The binder covers a mostly helical, arginine-rich surface of the transcriptional regulator ClgR. A short loop runs through the site, and two leucines offer nonpolar footing among the charged side chains.

Target sequence: MASLVREVIGEVLRGARTSQGRTLREVSDAARVSLGYLSEVERGRKEPSSELLNAICDALRVPLSEVLLDAGERMAREERAAHTATTIDASTKIVIPPVVSLAVA

Starting design, a 92-residue minibinder: SRDEIYETLEKLIRFAAKQKNKKAIRKFLDAIGDFLTRYERNGDKGLAELLDDLAQDLDDFVVALAAAGEMNEADFEEYDELYRRLIRLRNQ

Modelled complex:
């Protein structure tokens, strides 16, 4: 695994904010956190408490469950890609291509 | 090239943030606004990655200036408007 959980969650949160066209100030004010704190959470440099993560999700009007599902899907794609690269290595083992599983979201 | 314009803008952001200078802030925000206006006028497409990078730099700029105490309400309103224009174009 190359990506940390907090980094993937941060990417999902920023993606939600960007897709909504909302600024750091709009979301940080609604979540009652500073601009700098939200920025670091989005970059994966801070791991928010469950309470603060809920506040950020509420400010984004996105259920925390959807954030976690999206994060899990992104991590699963990375894990499948890493497995495929390892399996294709020079060994004579059977190649198991990535499988597009049913999305839980 | 557009990549060179972006790199120049990024350097100006870093420089302006260190200077904590209201005049540099206005000049930089005007430059971004001019860039976006030309982007809209020319009907440019396919620059979503560049626009996303610029949005990230704008966020970093605002965070740095706010931490330095250099942002008043009018500055925030101008940043918010530029950010919304930028993201609207990126999401097209």
């Amino acid at each position: 695994m190359a990506s940390l959980v907090r980094e993937v969650i941060g990417e999902v949160l920023r993606g939600a904010r960007t897709s909504q066209g909302r600024t750091l100030r709009e979301v940080s004010d609604a979540a009652r956190v500073s601009l700098g704190y939200l920025s670091e959470v989005e970059r994966g440099r801070k791991e928010p408490s469950s309470e603060l993560l809920n506040a950020i999700c509420d400010a984004l009007r996105v259920p925390l469950s959807e954030v976690l599902l999206d994060a899990g899907e992104r991590m699963a794609r990375e894990e499948r890609a890493a497995h495929t690269a390892t399996t294709i290595d020079a060994s004579t083992k059977i190649v198991i291509p990535p499988v597009v599983s049913l999305a839980v979201a | 090239s557009r990549d060179e314009i972006y790199e120049t803008l990024e350097k100006l952001i870093r420089f302006a943030a260190k200077q904590k200078n209201k005049k540099a802030i206005r000049k930089f925000l005007d430059a971004i606004g001019d860039f976006l206006t030309r982007y809209e006028r020319n009907g440019d497409k396919g620059l979503a990655e560049l626009l996303d990078d610029l949005a990230q730099d704008l966020d970093d700029f605002v965070v740095a200036l706010a931490a330095a105490g250099e942002m008043n309400e009018a500055d925030f309103e101008e940043y918010d408007e530029l950010y919304r224009r930028l993201i609207r174009l990126r999401n097209q």

Two binder helices face the target. On helix 3, Asp52, Asp59 and Asp60 form salt bridges with the target's Arg14, Arg17 and Arg43, respectively, and Val63 rests against the target's Leu35. Helix 4 follows the target's Gly21–Thr23 loop, pairing its own Glu73 and Asp80 with target Arg25, and its Arg84 with target Glu26.

All structures and binding outcomes here are computational estimates, and none has been measured. Each variant is built from and compared with the template, meaning the best design up to that point.

## Variant 1: Q56W

With Q56W in helix 3, predicted binding is stronger. The binder's Gln56 touches only target Arg43, whereas tryptophan spans Arg14, Glu42 and Arg43. Its broad, flat ring probably gives these long side chains more surface to lie against. This variant becomes the template.

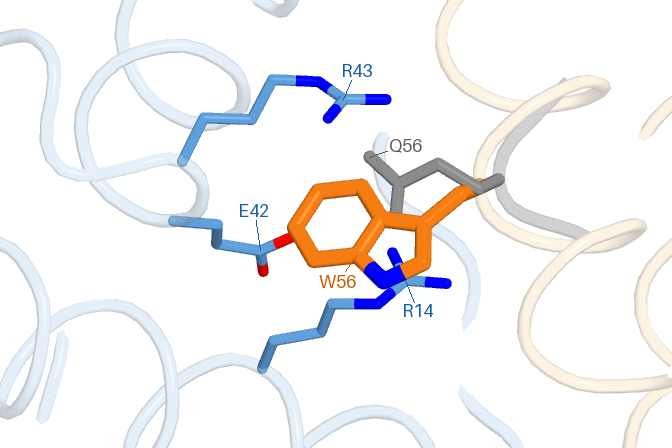
Q56W, with the old side chain in gray, the new one in orange, and target Arg14, Glu42 and Arg43 in blue. Here and below, any dashes link polar atoms that lie close in one sampled model; the discussion ignores those that don't recur across predictions.

## Variant 2: D60E and Y83W

D60E and Y83W together leave predicted binding essentially unchanged. The binder's Glu60 keeps the salt bridge to target Arg43. Binder Trp83 adds contact with target Thr18 and Gly21 but gives up tyrosine's hydrogen bond to Arg17, and the hydrogen bond from binder Asp80 to target Thr23 also goes. Gains and losses may cancel, and neither mutation is kept.

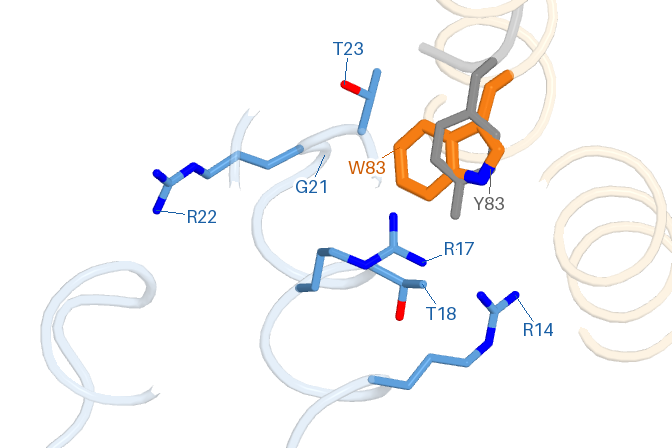
Y83W beside target Arg17, Thr18 and the Gly21–Thr23 loop.

## Variant 3: V63Q

V63Q is predicted to be very damaging. The binder's Val63 sits against target Leu35 and Gly36, while glutamine reaches instead to Ser39 and hydrogen-bonds to Glu40. The new polar contact appears to be a poor exchange for a compact nonpolar fit, so the template keeps valine.

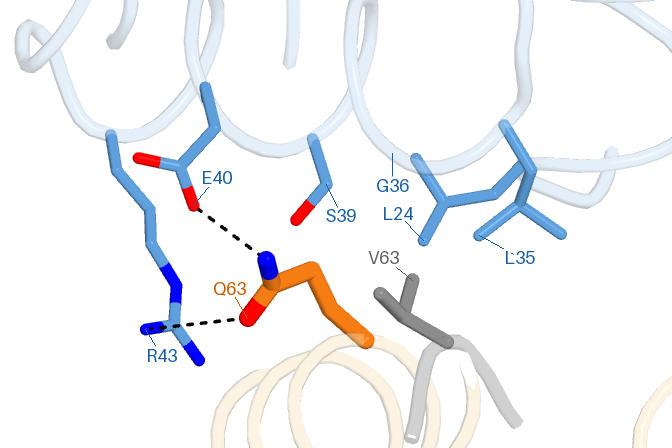
V63Q near target Leu35, Gly36, Ser39 and Glu40.

## Variant 4: A55G and Y83F

Combining A55G with Y83F improves predicted binding. Binder position 55 only grazes target Arg14, as either alanine or glycine. Lacking the hydroxyl, binder Phe83 lies against target Arg17 instead of hydrogen-bonding to it, and still covers Arg22 and Thr23. Nearby, binder Tyr79 gains contact with target Thr23 and a hydrogen bond to the Leu24 backbone, while binder Arg84 leaves target Thr23 and binder Asn91 loses its bond to target Thr18.

Helix 4 may settle better on the loop, though neither mutation can be credited alone. Both enter the template.

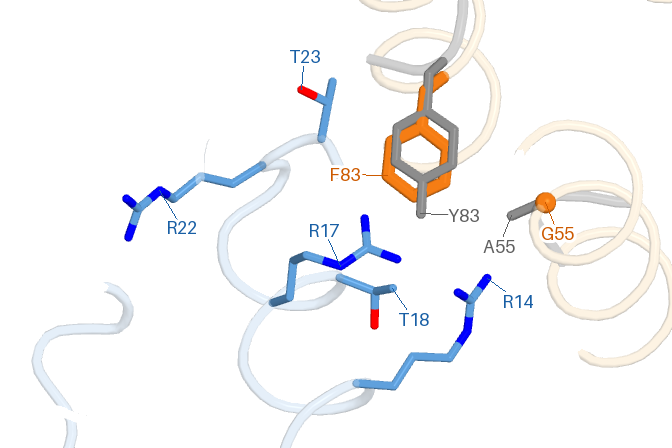
Y83F and A55G with target Arg14, Arg17, Arg22 and Thr23.

## Variant 5: G55Y and F76W

Predicted binding is much weaker with G55Y and F76W. In the template, binder Gly55 lies just within reach of target Arg14, and binder Phe76 leans on target Arg25. The variant cannot be placed reliably on the target, so its contacts are unknown. Crowding by either larger side chain is plausible, and both are dropped.

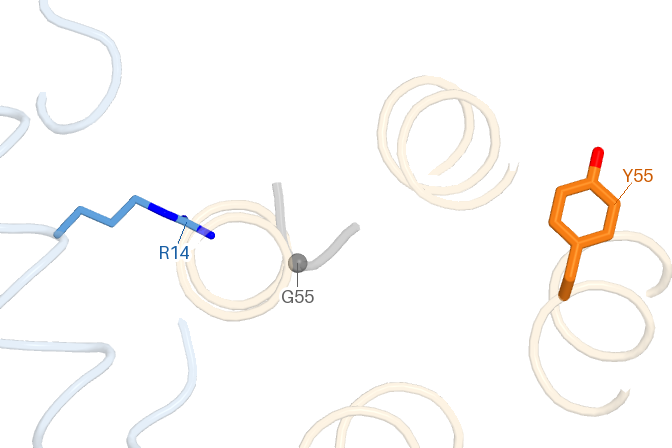
G55Y near target Arg14, with the variant overlaid on the template's pose.

## Variant 6: D59R

D59R sharply reduces predicted binding. In the template, binder Asp59 bridges target Arg14 and Arg17 and touches Leu24, although it also lies near the like-charged Glu42. The arginine variant has no dependable modelled position. Reversing the charge presumably replaces two attractions with repulsion, so aspartate stays.

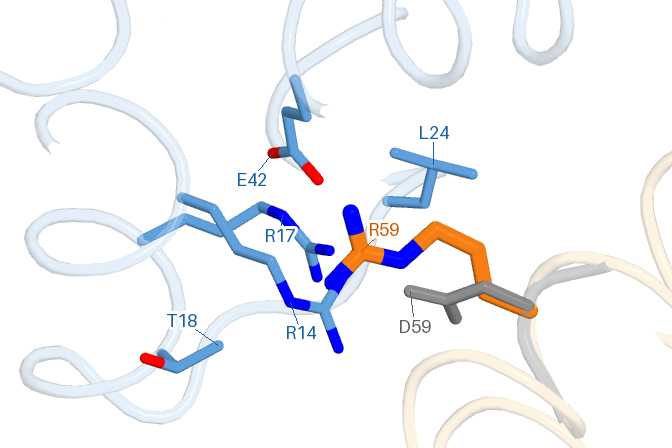
D59R superimposed on the template's pose, among target Arg14, Arg17, Leu24 and Glu42.

## Variant 7: W56D

W56D is predicted to be damaging. The binder's Asp56 forms a salt bridge with target Arg14 and a backbone hydrogen bond with Arg43, but loses tryptophan's packing against Glu42 and Arg43. Binder Asp59 also loses its bridge to target Arg14. The variant thus seems to move a salt bridge while surrendering broad contact, and it is not kept.

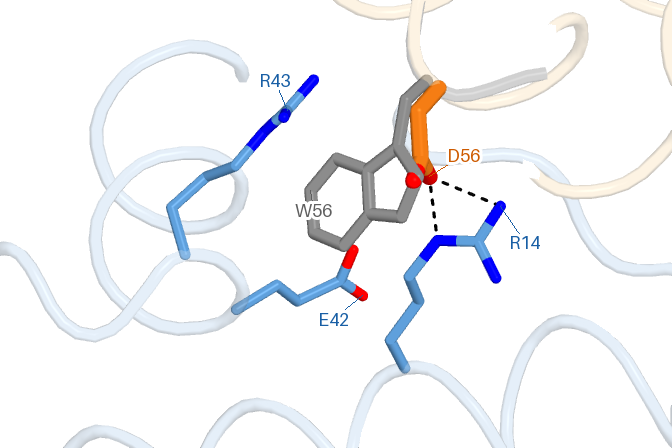
W56D facing target Arg14, Glu42 and Arg43.

## Variant 8: D59Q and Y79Q

With D59Q and Y79Q, predicted binding is far weaker. Binder Gln59 hydrogen-bonds to target Arg14, Arg17, Ser39 and Glu42, but a neutral amide cannot form aspartate's salt bridges. Binder Gln79 makes no lasting contact, losing tyrosine's hold on target Thr23 and the Leu24 backbone. Either loss could account for the drop, and the template stands.

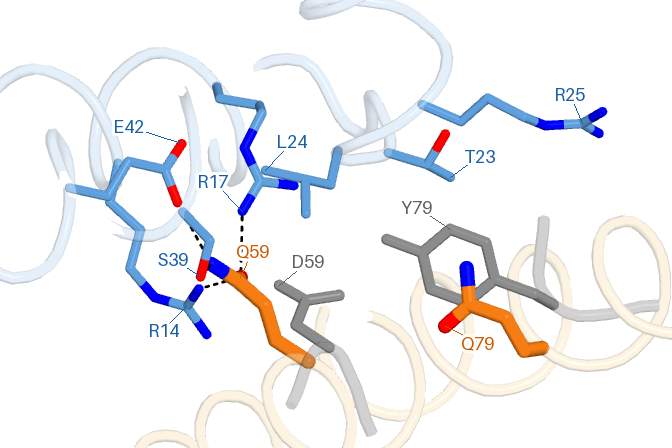
D59Q and Y79Q with target Arg14, Arg17, Thr23, Leu24, Ser39 and Glu42.

## Variant 9: D59E and D60Q

The pair D59E and D60Q reduces predicted binding. Binder Glu59 has the same partners as aspartate, while binder Gln60 trades the salt bridge with target Arg43 for simple contact and a hydrogen bond to Ser39. The missing charge pair is a likely cause, though the extra length at position 59 may also matter. Neither mutation is carried forward.

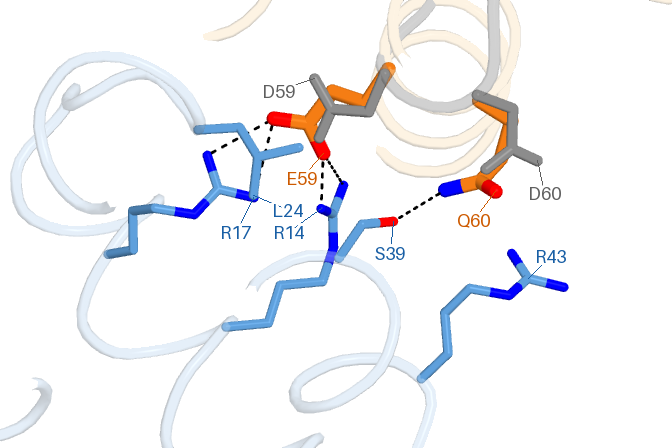
D59E and D60Q opposite target Arg14, Arg17, Ser39 and Arg43.

## Variant 10: F83V

F83V makes predicted binding much weaker. Where the binder's phenylalanine reaches target Arg17, Arg22 and Thr23, valine reaches only Thr23. Binder Tyr79 also loses its contacts with target Thr23 and Leu24, although binder Ile87 picks up target Gly21. A short, branched side chain probably leaves this spot underfilled, so Phe83 remains.

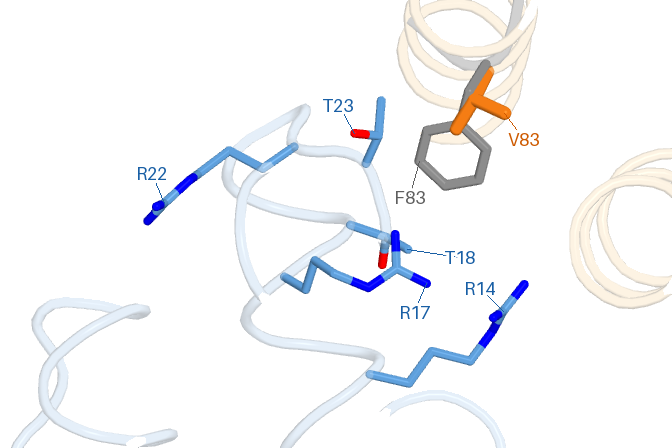
F83V next to target Arg17, Arg22 and Thr23.

## Variant 11: R84L

R84L is predicted to be highly damaging. The binder's Arg84 forms a salt bridge with target Glu26, and leucine replaces it with packing against target Gly21 and Thr23. This suggests that matching the charge is worth more here than added nonpolar contact with the loop. The template keeps arginine.

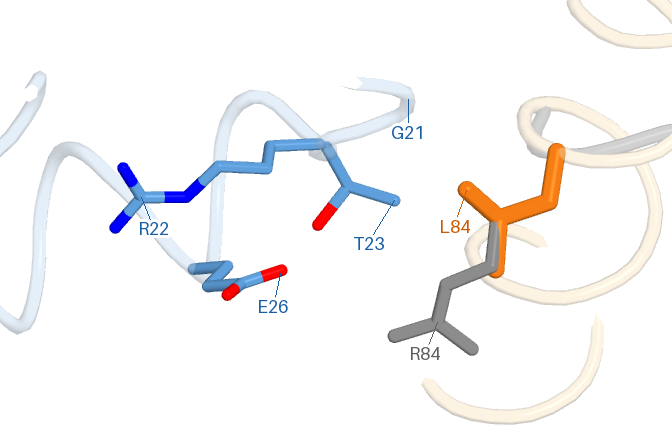
R84L alongside target Gly21, Thr23 and Glu26.

## Variant 12: F83M and R84M

Predicted binding is greatly reduced by F83M with R84M. Binder Met83 retains only target Thr23 from the ring's three partners, and binder Met84 merely brushes target Gly21, with no bridge to Glu26. A new backbone hydrogen bond between binder Gly55 and target Arg14 evidently does not compensate. Both mutations may contribute, and both are discarded.

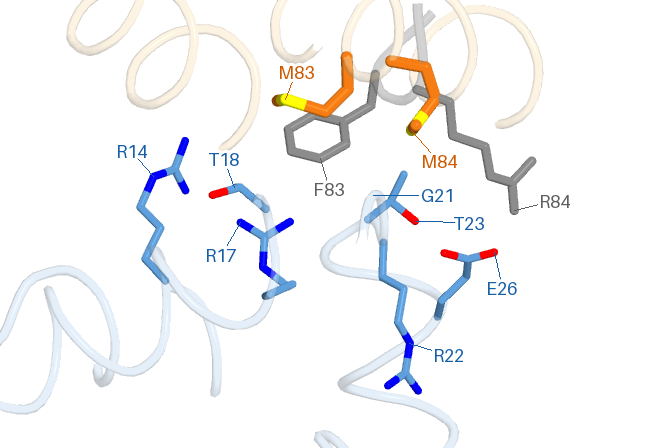
F83M and R84M with target Arg17, Gly21, Arg22, Thr23 and Glu26.

## Variant 13: D59W

With D59W, predicted binding is far weaker. No trustworthy bound arrangement emerges, so there are no new contacts to compare. Tryptophan removes the charge that pairs binder Asp59 with target Arg14 and Arg17, and its bulk may also be hard to accommodate. The template is retained.

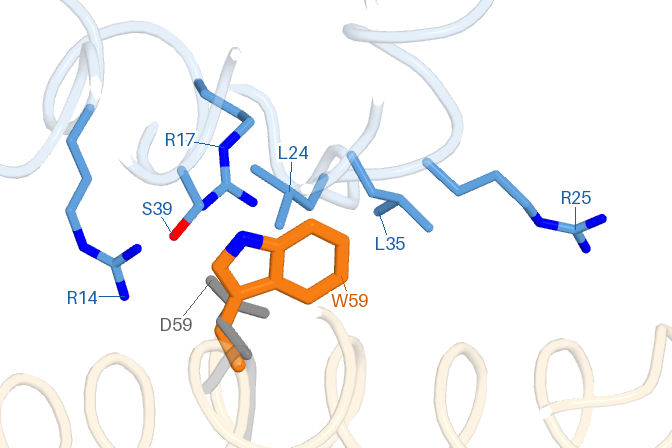
D59W laid over the template's pose, near target Arg14, Arg17 and Leu24.

## Variant 14: F83T

F83T weakens predicted binding and is not kept. Like valine, the binder's Thr83 touches only target Thr23, and binder Tyr79 again lets go of target Thr23 and Leu24. This supports the idea that the ring helps seat its neighbor as well as making its own contacts. The contacts do not clearly explain why threonine costs less than valine.

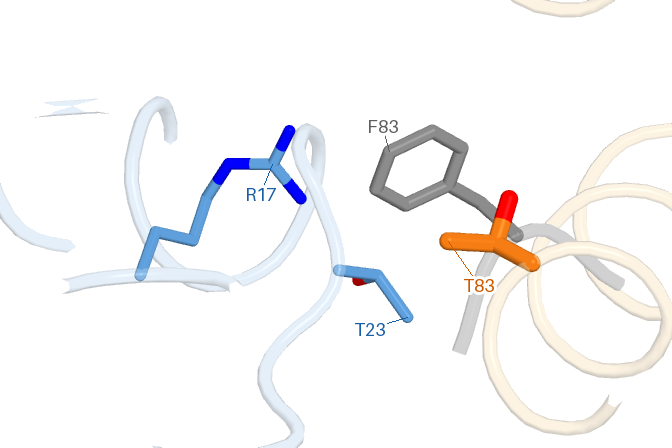
F83T by target Arg17 and Thr23, with the template overlaid on the variant's pose.

## Variant 15: Y39F and D57A

Y39F in helix 2 and D57A in helix 3 are together predicted to be damaging. Neither binder position touches the target consistently, before or after, so direct contacts offer no explanation. An indirect shift is possible: binder Tyr79 loses target Thr23 and Leu24, while binder Arg84 and Asn91 regain target Thr23 and Thr18, respectively. The pair is set aside.

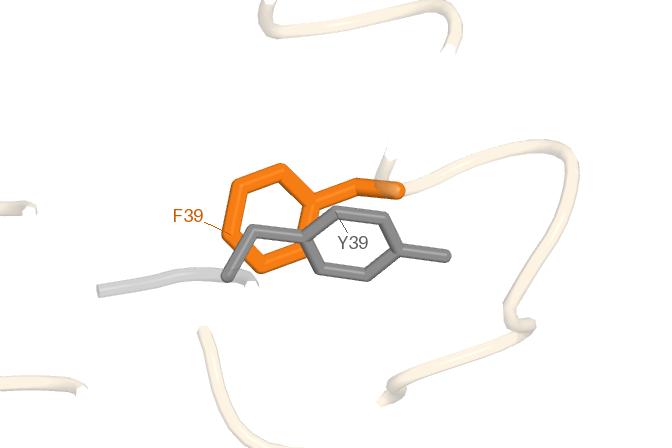
Y39F, with the template overlaid on the variant's pose and no target residue close enough to draw.

## Variant 16: V63R and F76Y

V63R plus F76Y greatly reduces predicted binding. Binder Tyr76 rests on target Arg25 as phenylalanine does. Binder Arg63 leaves target Leu35 for Gly36 and Ser39, gaining a salt bridge to Glu40 but approaching the positive Arg45. Given the result of V63Q, position 63 is the likelier cause, although the two effects are not separated. Neither mutation is adopted.

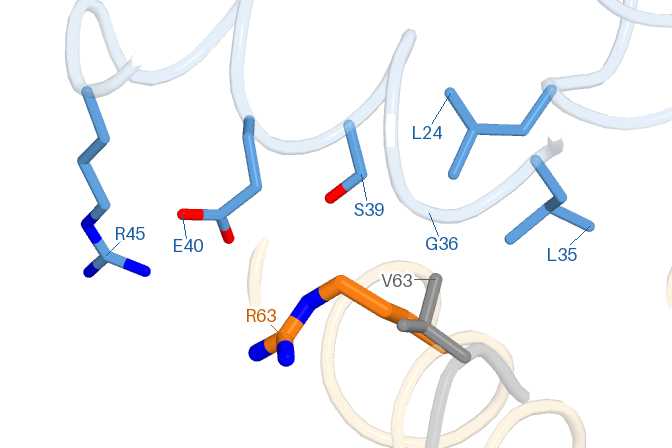
V63R among target Leu35, Gly36, Ser39, Glu40 and Arg45.

## Variant 17: W56Y

Predicted binding is weaker with W56Y. The binder's Tyr56 still lies against target Arg14 and Arg43 but no longer reaches Glu42. An aromatic ring alone seems insufficient, with tryptophan's larger surface better able to span all three residues. Trp56 stays in the template.

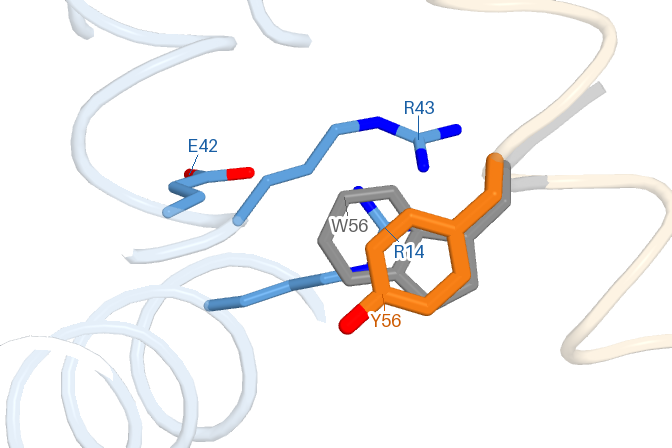
W56Y against target Arg14, Glu42 and Arg43.

## Variant 18: I87M

I87M is predicted to be advantageous. In the template, binder Ile87 touches only target Thr18, while methionine covers both Thr18 and Gly21. One turn along, binder Asn91 gains hydrogen bonds to the backbone of target Thr18 and Ser19. The longer, unbranched side chain may let the end of helix 4 fit more closely. This variant becomes the template.

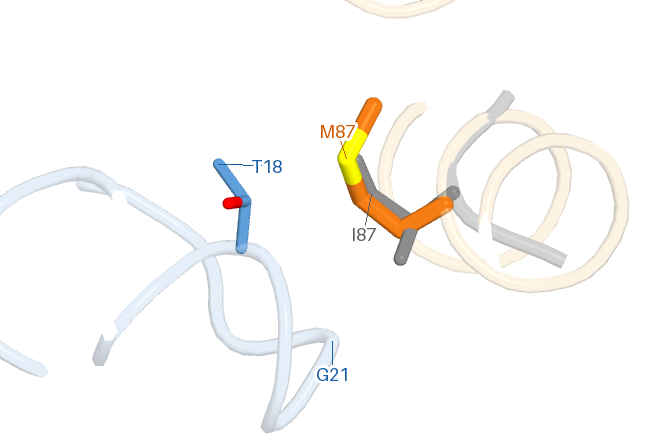
I87M beside target Thr18 and Gly21.

## Variant 19: V63E

V63E leaves predicted binding much weaker and is not kept. Binder Glu63 maintains contact with target Leu35, adds Gly36 and hydrogen-bonds to Ser39, but brings a negative charge close to Glu40. Repulsion may contribute. Since variants with neutral glutamine and positive arginine also fare badly, the shared problem is more likely a long polar side chain in a spot suited to a small nonpolar one.

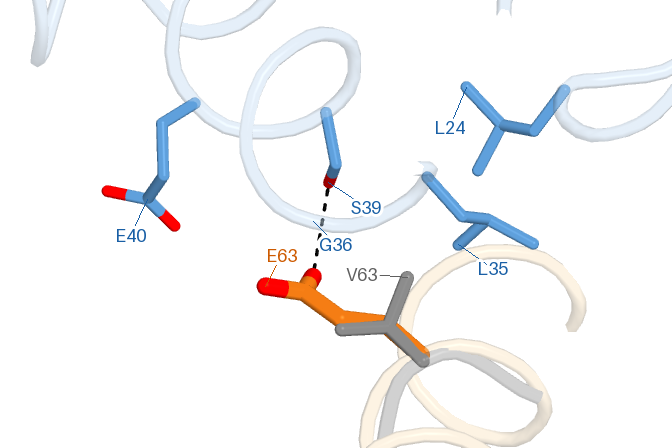
V63E near target Leu35, Gly36, Ser39 and Glu40.

## The resulting design

The best design is variant 18, which carries A55G, Q56W, Y83F and I87M. Its predicted binding is much stronger than that of the starting design, and its interface is modelled with confidence.

Final sequence: SRDEIYETLEKLIRFAAKQKNKKAIRKFLDAIGDFLTRYERNGDKGLAELLDDLGWDLDDFVVALAAAGEMNEADFEEYDELFRRLMRLRNQ

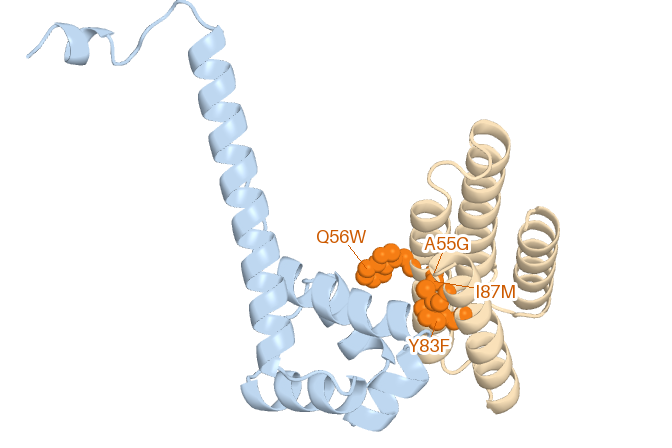
The whole final complex, with the target in pale blue, the binder in pale orange, and side chains that differ from the start as orange spheres.

## What ClgR wants from a binder

The predictions favor matched charges combined with well-fitted nonpolar side chains. On binder helix 3, that means tryptophan at 56 across target Arg14, Glu42 and Arg43, aspartate at 59 for target Arg14 and Arg17, probably an acid at 60 for target Arg43, and compact valine at 63 against target Leu35.

On binder helix 4, they favor an aromatic ring at 83 over the target's loop, with phenylalanine doing best in combination with glycine at 55. They also favor arginine at 84 for target Glu26 and methionine at 87 over target Thr18 and Gly21. Binder Tyr79 and Asn91 add hydrogen bonds to the target backbone. Binder Asp52, Glu73, Phe76 and Asp80 complete the modelled interface, though none of these six supporting positions is tested alone.

The predictions argue against removing or reversing the charges at binder positions 59 and 84, shrinking the rings at 56 and 83 to smaller side chains, and placing a long polar residue at 63. Extra hydrogen bonds are not expected to make up reliably for a lost salt bridge or a lost nonpolar fit.